# A nanobody against Cx9C motif-containing protein 4

The target was the mitochondrial Cx9C motif-containing protein 4 from the fungal family Trichosporonaceae, or possibly one domain of it. Its site combined helical surfaces with neighboring loops, presenting both nonpolar and polar side chains.

Target sequence: MSTQACQAEACAIQACLDRNGYNEAKCQSAVRKLYECCADMYARADAAGKSAEEAKSPSCPFPAIVQRKLKQFEREGV

Starting nanobody: QVQLVESGGGLVQPGGSLRLSCAASGFLISLYGVSWVRQAPGEGFEWVSSIGSSGRTQDGDSAKGRFTTSRDDAKNTLYLQMSNLQPEDTGVYYCATLLFDRDDGYSISWGQGTQVTVSS

Backbone model:
């Protein structure tokens, strides 16, 4: 079975929560890394002539959502 | 709408046992990792244990050897079997899951918690 895109980054969020007692504030950089991975996935698909639907991953929201979340992290200094 | 509802807490004496339940709705518990997390009064959250989509469990230091995490996929329910309870296990026990939504992205869904009190 192939590994789905950005699954490692999703797993890293869970690991961070486990080790930090579910203190979300301590894990925001791991969350940002998930969305950065998702943005890279979509960018690579676009460069290869693939649609966002063809690039989909269960760990990644739609491209518009990814961009919105990344802008939010940038505004908050994460 | 995602909802988690814990139950099964209560007052027990040291050395006693309890089984906690976490009934899930709005998502399939078999498709997501779900965790037990607890909080003693005036303290932060402490991870107790997790069960992944594969059914594999991981236990925090406080749970090893005493607590067993399981799930019943047909009932969409997570369980925590607690044994040899001690006063330091007193607290509110929550279940929580990470959700990845195409429209909303990453989020954590929490239950309301169930109180466990271990006192002689």
């Amino acid at each position: 079975m192939s590994t789905q895109a950005c699954q490692a980054e999703a797993c890293a969020i869970q690991a961070c929560l486990d080790r930090n007692g579910y203190n979300e504030a301590k894990c925001q950089s791991a969350v940002r890394k998930l969305y950065e991975c998702c943005a890279d996935m979509y960018a690579r698909a676009d460069a290869a002539g693939k649609s966002a639907e063809e690039a989909k991953s269960p760990s990644c929201p739609f491209p518009a959502i990814v961009q919105r979340k990344l802008k939010q992290f940038e505004r908050e200094g994460v | 709408q995602v909802q988690l509802v814990e139950s099964g807490g209560g007052l027990v004496q040291p050395g006693g046992s309890l089984r906690l339940s976490c009934a899930a709705s709005g998502f399939l518990i078999s498709l997501y990792g779900v965790s037990w997390v607890r909080q003693a009064p005036g303290e932060g959250f402490e991870w107790v244990s997790s069960i992944g989509s594969s059914g594999r469990t991981q236990d925090g230091d406080s749970a090893k050897g005493r607590f067993t995490t399981s799930r019943d996929d047909a009932k969409n329910t997570l369980y925590l079997q607690m044994s040899n309870l001690q006063p330091e296990d007193t607290g509110v026990y929550y279940c929580a899951t990470l959700l990845f939504d195409r429209d909303d992205g990453y989020s954590i869904s929490w239950g309301q918690g169930t109180q466990v009190t271990v006192s002689s």

Residues are numbered sequentially along each chain, not by an antibody scheme. All structures and effects were computed by structure prediction, not measured. Each mutant was made from, and compared with, the best design so far, called the parent.

## Ser35Thr/Leu98Met/Asp104Asn

The binder's Ser35, in CDR1, hydrogen-bonded to target Gln14 and Tyr22. In CDR3, Leu98 lay against target Ile13, Gln14 and Leu17, while Asp104 only grazed the surface. Relative to the parent, the triple mutation was predicted to disfavor complex formation. Met98 kept leucine's partners and Asn104 stayed peripheral, but Thr35 lost the bond to Gln14, a possible cause that was not isolated.

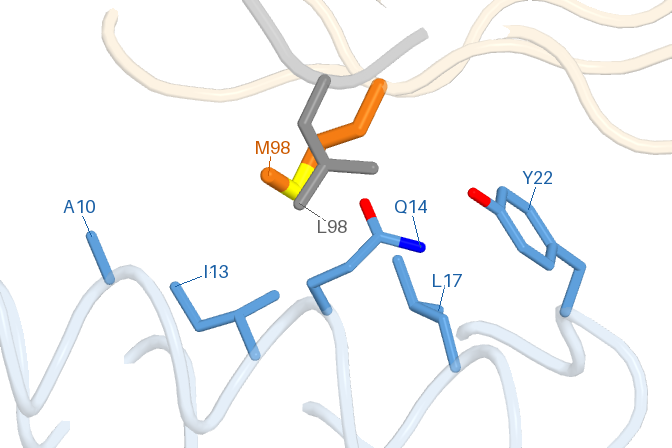
Leu98Met near target Ile13, Gln14 and Leu17, with the old side chain gray, the new one orange and target residues blue. Only one of the repeated predictions is pictured each time, with dashes for its possible hydrogen bonds; only those that persist from model to model count as bonds in the text.

## Ser35Pro/Asp104Val/Gly105Leu

Alongside the hydrogen-bonding Ser35, this mutant altered two CDR3 residues that merely brushed target Tyr35 and Ile65. With these mutations, the binder was predicted to bind far more loosely. It could not be placed reliably on the target. Proline lacks serine's hydroxyl, and the bulkier pair may have distorted CDR3.

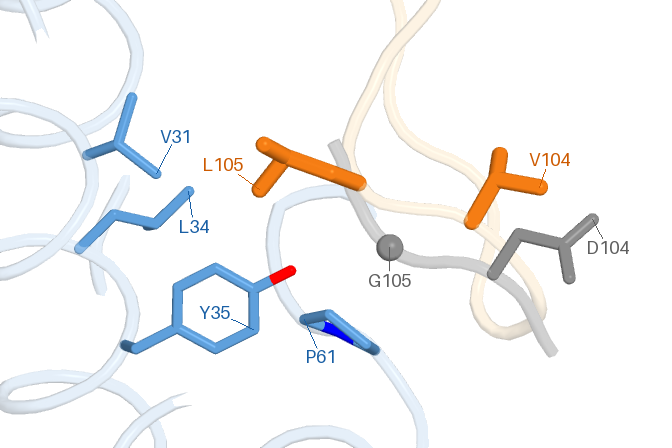
Gly105Leu and Asp104Val near target Val31, Leu34, Tyr35 and Pro61.

## Arg102Lys

Arg102, in CDR3, rested on target Lys56 and Phe62 and shared a main-chain hydrogen bond with the latter. Modelling the lysine suggested poorer binding. Both Phe62 interactions survived, the Lys56 contact disappeared, and binder Ser50 gained a bond to target Asp18. These shifts did not clearly explain the decline.

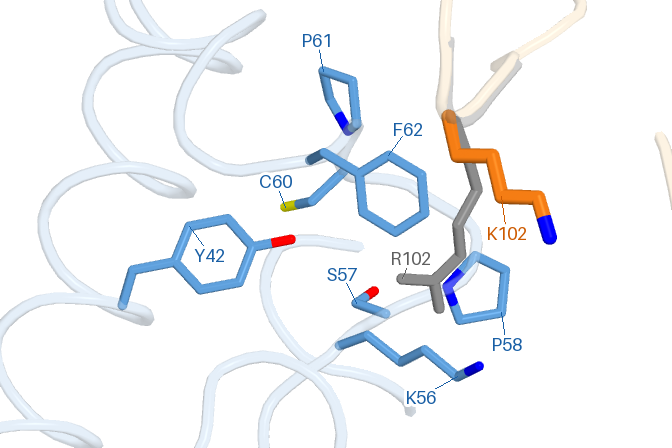
Arg102Lys near target Tyr42, Lys56 and Phe62.

## Tyr106Gly

Tyr106, in CDR3, covered target Ile13 and Val31 and hydrogen-bonded to Glu24 and, through its backbone, Tyr35. Introducing glycine sharply lowered the predicted affinity. No dependable pose emerged, probably because glycine left the nonpolar patch uncovered and loosened the loop.

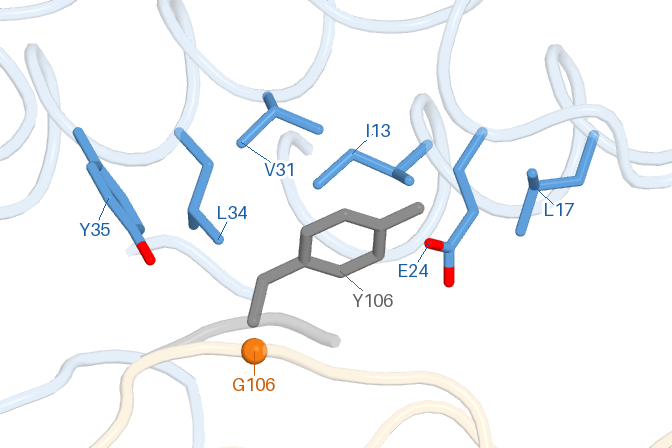
Tyr106Gly near target Ile13, Glu24, Val31 and Tyr35.

## Phe100Lys

Phe100, also in CDR3, sat against target Ala10, Leu34 and Ser59. The lysine mutant's complex was predicted to be less tight than the parent's. Its geometry was uncertain, but burying a charge in these largely nonpolar surroundings would likely be costly.

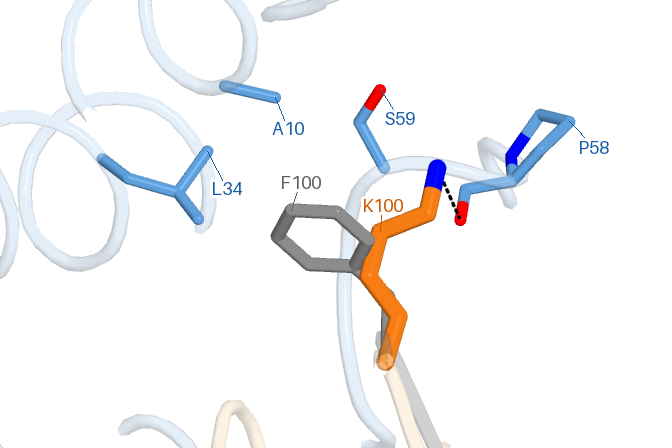
Phe100Lys near target Ala10, Leu34 and Ser59.

## Asp103Glu

The binder's Asp103 leaned on target Phe62 from CDR3. Glutamate appeared to favor complex formation in the model, and this mutant became the parent. Glu103 kept that contact, while binder Tyr106 gained packing against target Tyr35 and Ser59, and binder Ile108 against Tyr22. The extra methylene may have let the whole loop settle differently.

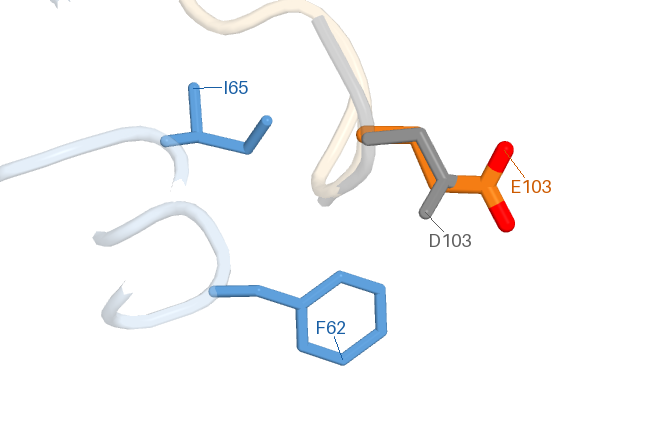
Asp103Glu beside target Phe62 and Ile65.

## Arg102Lys/Tyr106Lys/Ile108Lys

In the new parent, Arg102 hydrogen-bonded to target Tyr42, Cys60 and Phe62. Tyr106 covered target Ile13, Leu34, Tyr35 and Ser59, and Ile108, further along CDR3, met Leu17, Tyr22 and Glu24. With three lysines, the binder was expected to bind much more loosely. No convincing pose was found, plausibly because two hydrophobic contacts had been given charges.

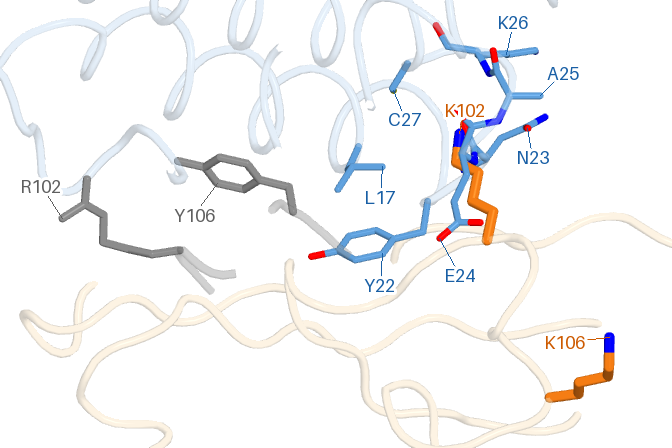
Arg102Lys and Tyr106Lys, overlaid on the parent's pose, with target Leu17, Tyr22 and Glu24.

## Arg102Met

This mutation removed the guanidinium group with which Arg102 could bond to target Tyr42 and the Cys60 backbone. The calculation suggested essentially unchanged binding, and the parent was retained. Met102 lost those bonds but kept the main-chain bond to Phe62 and lay against Pro61 and Phe62. Nonpolar packing apparently compensated, so a positive charge seemed dispensable.

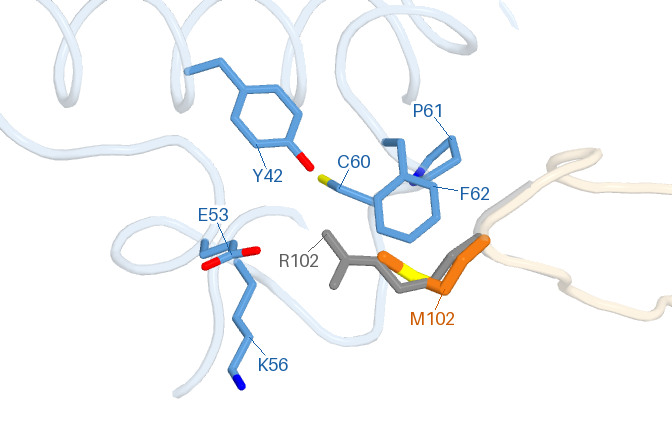
Arg102Met near target Tyr42, Cys60, Pro61 and Phe62.

## Tyr106Pro

Besides its ring contacts, the binder's Tyr106 made hydrogen bonds to target Tyr35 and Ser59. Introducing proline raised the predicted affinity, and the mutation was carried forward. Pro106 lost both bonds yet still packed against Ile13, Leu34 and Tyr35, while binder Phe100 shifted from target Pro58 and Cys60 toward Ala10 and Leu34. Unlike glycine, proline probably supplied both a nonpolar surface and a stiffer loop.

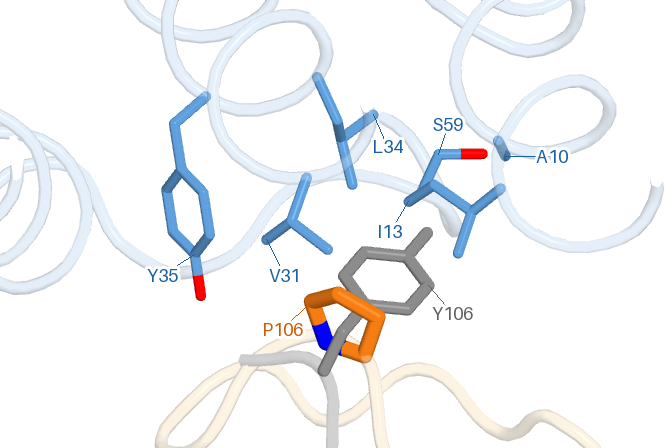
Tyr106Pro near target Ile13, Val31, Leu34 and Tyr35.

## Phe100Lys/Pro106Gly/Ile108Tyr

These three CDR3 residues covered a broad stretch of the target: Phe100 at Ala10 and Leu34, Pro106 at Ile13 and Tyr35, and Ile108 at Leu17 and Tyr22. The mutant was predicted to bind far less tightly than the parent. It had no reliable pose. Lys100 and Gly106 had each been unfavorable alone, so little could be inferred about Tyr108.

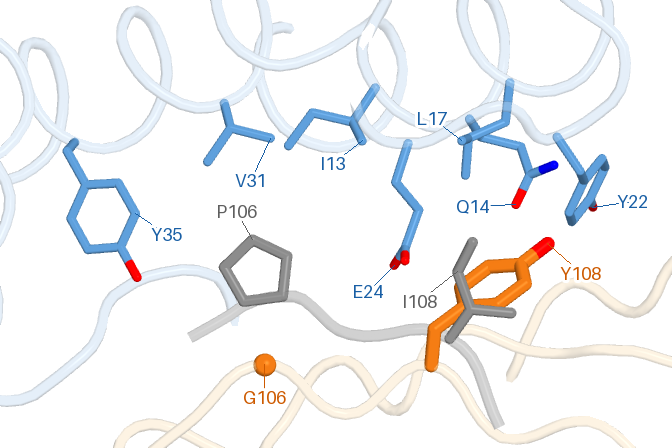
Ile108Tyr and Pro106Gly, overlaid on the parent's pose, near target Ile13, Leu17, Tyr22 and Tyr35.

## Phe100Trp

Here the binder's ring between target Ala10, Leu34 and Ser59 was enlarged. Tryptophan was predicted to strongly disfavor complex formation. The model settled on no clear arrangement, perhaps because the indole was too large for the space.

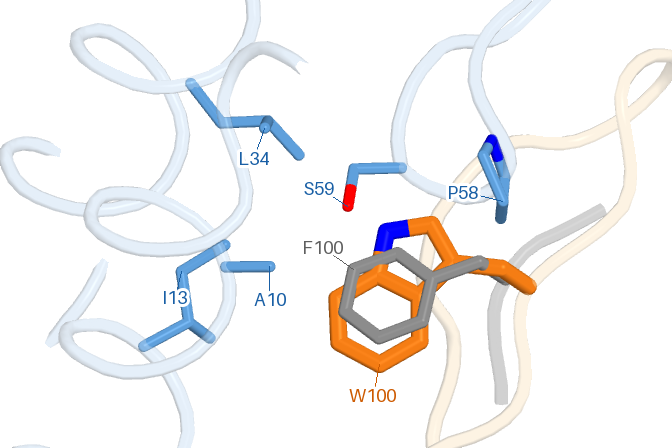
Phe100Trp among target Ala10, Leu34, Pro58 and Ser59.

## Gly105Met

The binder's Gly105 made only glancing contact with target Tyr35 and Pro61. With methionine there, predicted binding became far looser. No trustworthy pose remained. The sparse contacts did not explain this, though the loop may have needed glycine's small size or unusual backbone angles.

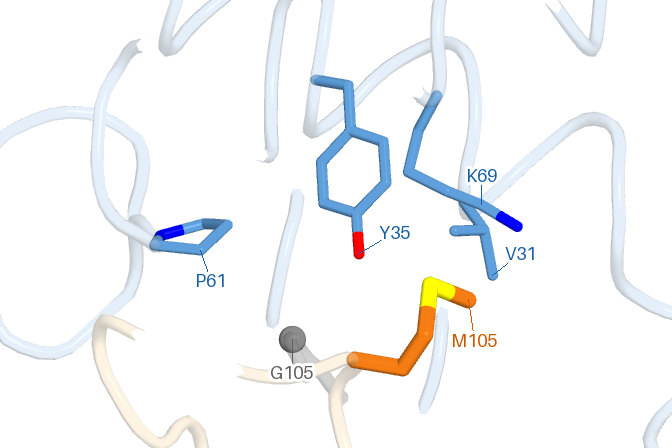
Gly105Met near target Val31, Tyr35 and Pro61.

## Val34Gly/Gln58Thr/Phe100Ile

The binder's Val34, in CDR1, and Gln58, in CDR2, had no lasting target contacts, whereas Phe100 met target Ala10, Leu34 and Ser59. Modelling suggested better binding, and all three mutations entered the parent. Ile100 lay against Ser59 and Pro61, Gly34 skimmed Gln14, and Thr58 stayed clear. Binder Leu31 newly engaged target Gln7 and Pro58, and binder Tyr32 reached Gln7, although some CDR3 contacts were lost, including a salt bridge from Arg102 to target Glu53. Smaller side chains may have let CDR1 approach, but no single mutation could be credited.

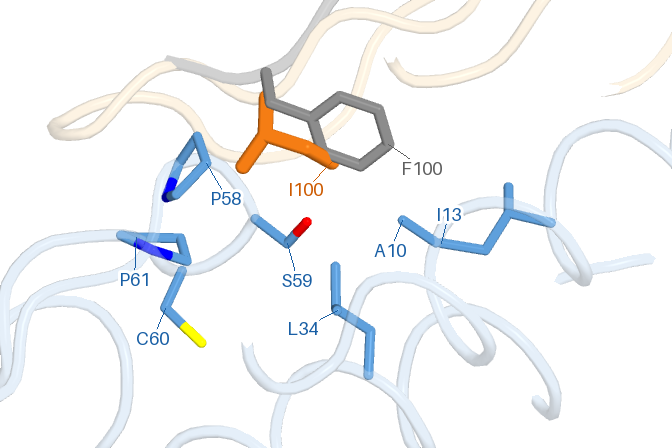
Phe100Ile near target Ala10, Leu34, Ser59 and Pro61.

## Gly33Tyr

Gly33, in CDR1, scarcely reached target Gln14. Introducing tyrosine left the predicted affinity about the same, and it was not adopted. The ring packed against target Cys11 and Gln14, but binder Leu31 lost its packing on target Pro58, and Tyr32 on Gln7 and Ala10. The gains and losses presumably cancelled.

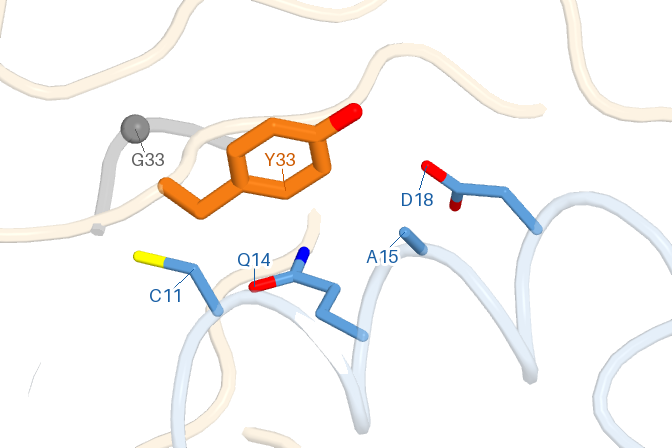
Gly33Tyr near target Cys11, Gln14 and Asp18.

## Leu31Phe/Gly105His/Ile108Thr

The binder's Leu31 touched target Pro58 and bonded through its backbone to Gln7, Gly105 lay at the margin by Tyr35 and Pro61, and Ile108 covered Leu17. The mutant's complex was predicted to be much less tight than the parent's. Its pose was unresolved. Filling position 105 was a plausible cause, given the methionine result, but the other mutations may have contributed.

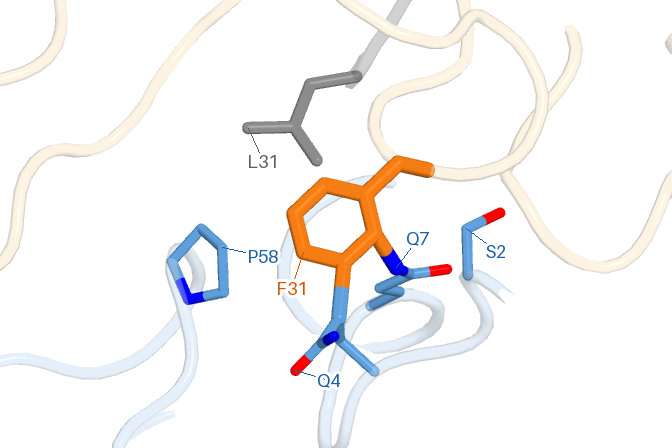
Leu31Phe near target Gln4, Gln7 and Pro58.

## Tyr32His/Ser53Val/Arg102Leu

The binder's Tyr32 lay against target Gln7 and Ala10 and hydrogen-bonded to Ser59. Ser53, in CDR2, grazed target Gln7 and Cys11, and Arg102 bonded to Tyr42 and Phe62. Together the mutations were predicted to disfavor complex formation markedly. Leu102 kept the Phe62 interactions but not the Tyr42 bond, neither His32 nor Val53 held a contact, and binder Leu31 disengaged. Since methionine had been tolerated at 102, the release of CDR1 seemed the likelier cause.

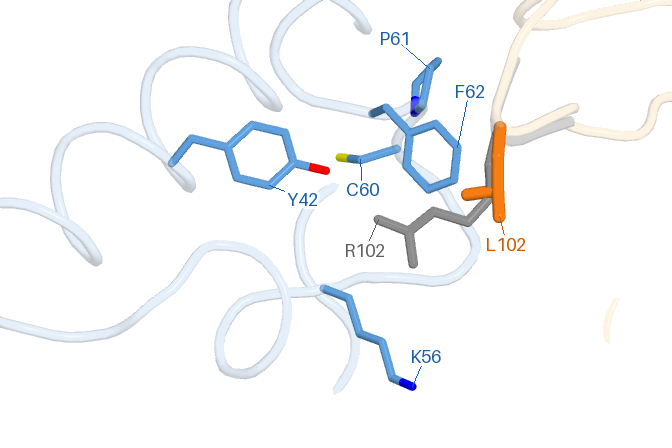
Arg102Leu near target Tyr42, Pro61 and Phe62.

## The final design

The best design carried Val34Gly/Gln58Thr/Phe100Ile/Asp103Glu/Tyr106Pro. It was predicted to bind far better than the starting nanobody, with moderate confidence in the modelled interface.

Final sequence: QVQLVESGGGLVQPGGSLRLSCAASGFLISLYGGSWVRQAPGEGFEWVSSIGSSGRTTDGDSAKGRFTTSRDDAKNTLYLQMSNLQPEDTGVYYCATLLIDREDGPSISWGQGTQVTVSS

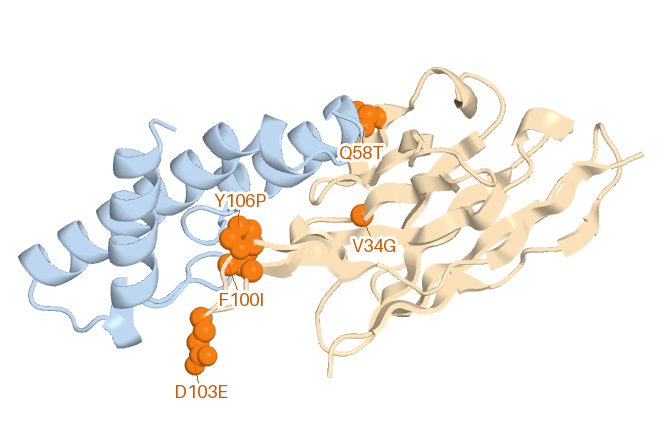
The final complex, with the target pale blue, the binder pale orange and the side chains that differ from the start as orange spheres.

## What the target asks of a binder

The predictions favored a CDR3 of modestly sized nonpolar residues: Leu98 against target Ala10, Ile13 and Gln14, Ile100 against Ser59 and Pro61, Pro106 against Ile13, Val31, Leu34 and Tyr35, and Ile108 against Leu17. At target Phe62, they favored glutamate over aspartate at binder position 103, and arginine or methionine at 102, whose main-chain hydrogen bond persisted in every resolved pose.

Outside CDR3, the favored design placed Leu31 and Tyr32 against target Gln7 and the Pro58–Ser59 loop. Its Ser35 hydrogen-bonded to target Gln14, Asp18 and Tyr22, and Ser50 to Asp18, while framework Val37 and Trp110 met Tyr22 and Trp47 met Asp18. None of these positions was tested alone.

The predictions argued against lysine at binder position 100 or 102, tryptophan at 100, glycine at 106 and a bulky side chain at 105, where every mutant that replaced the glycine fared far worse.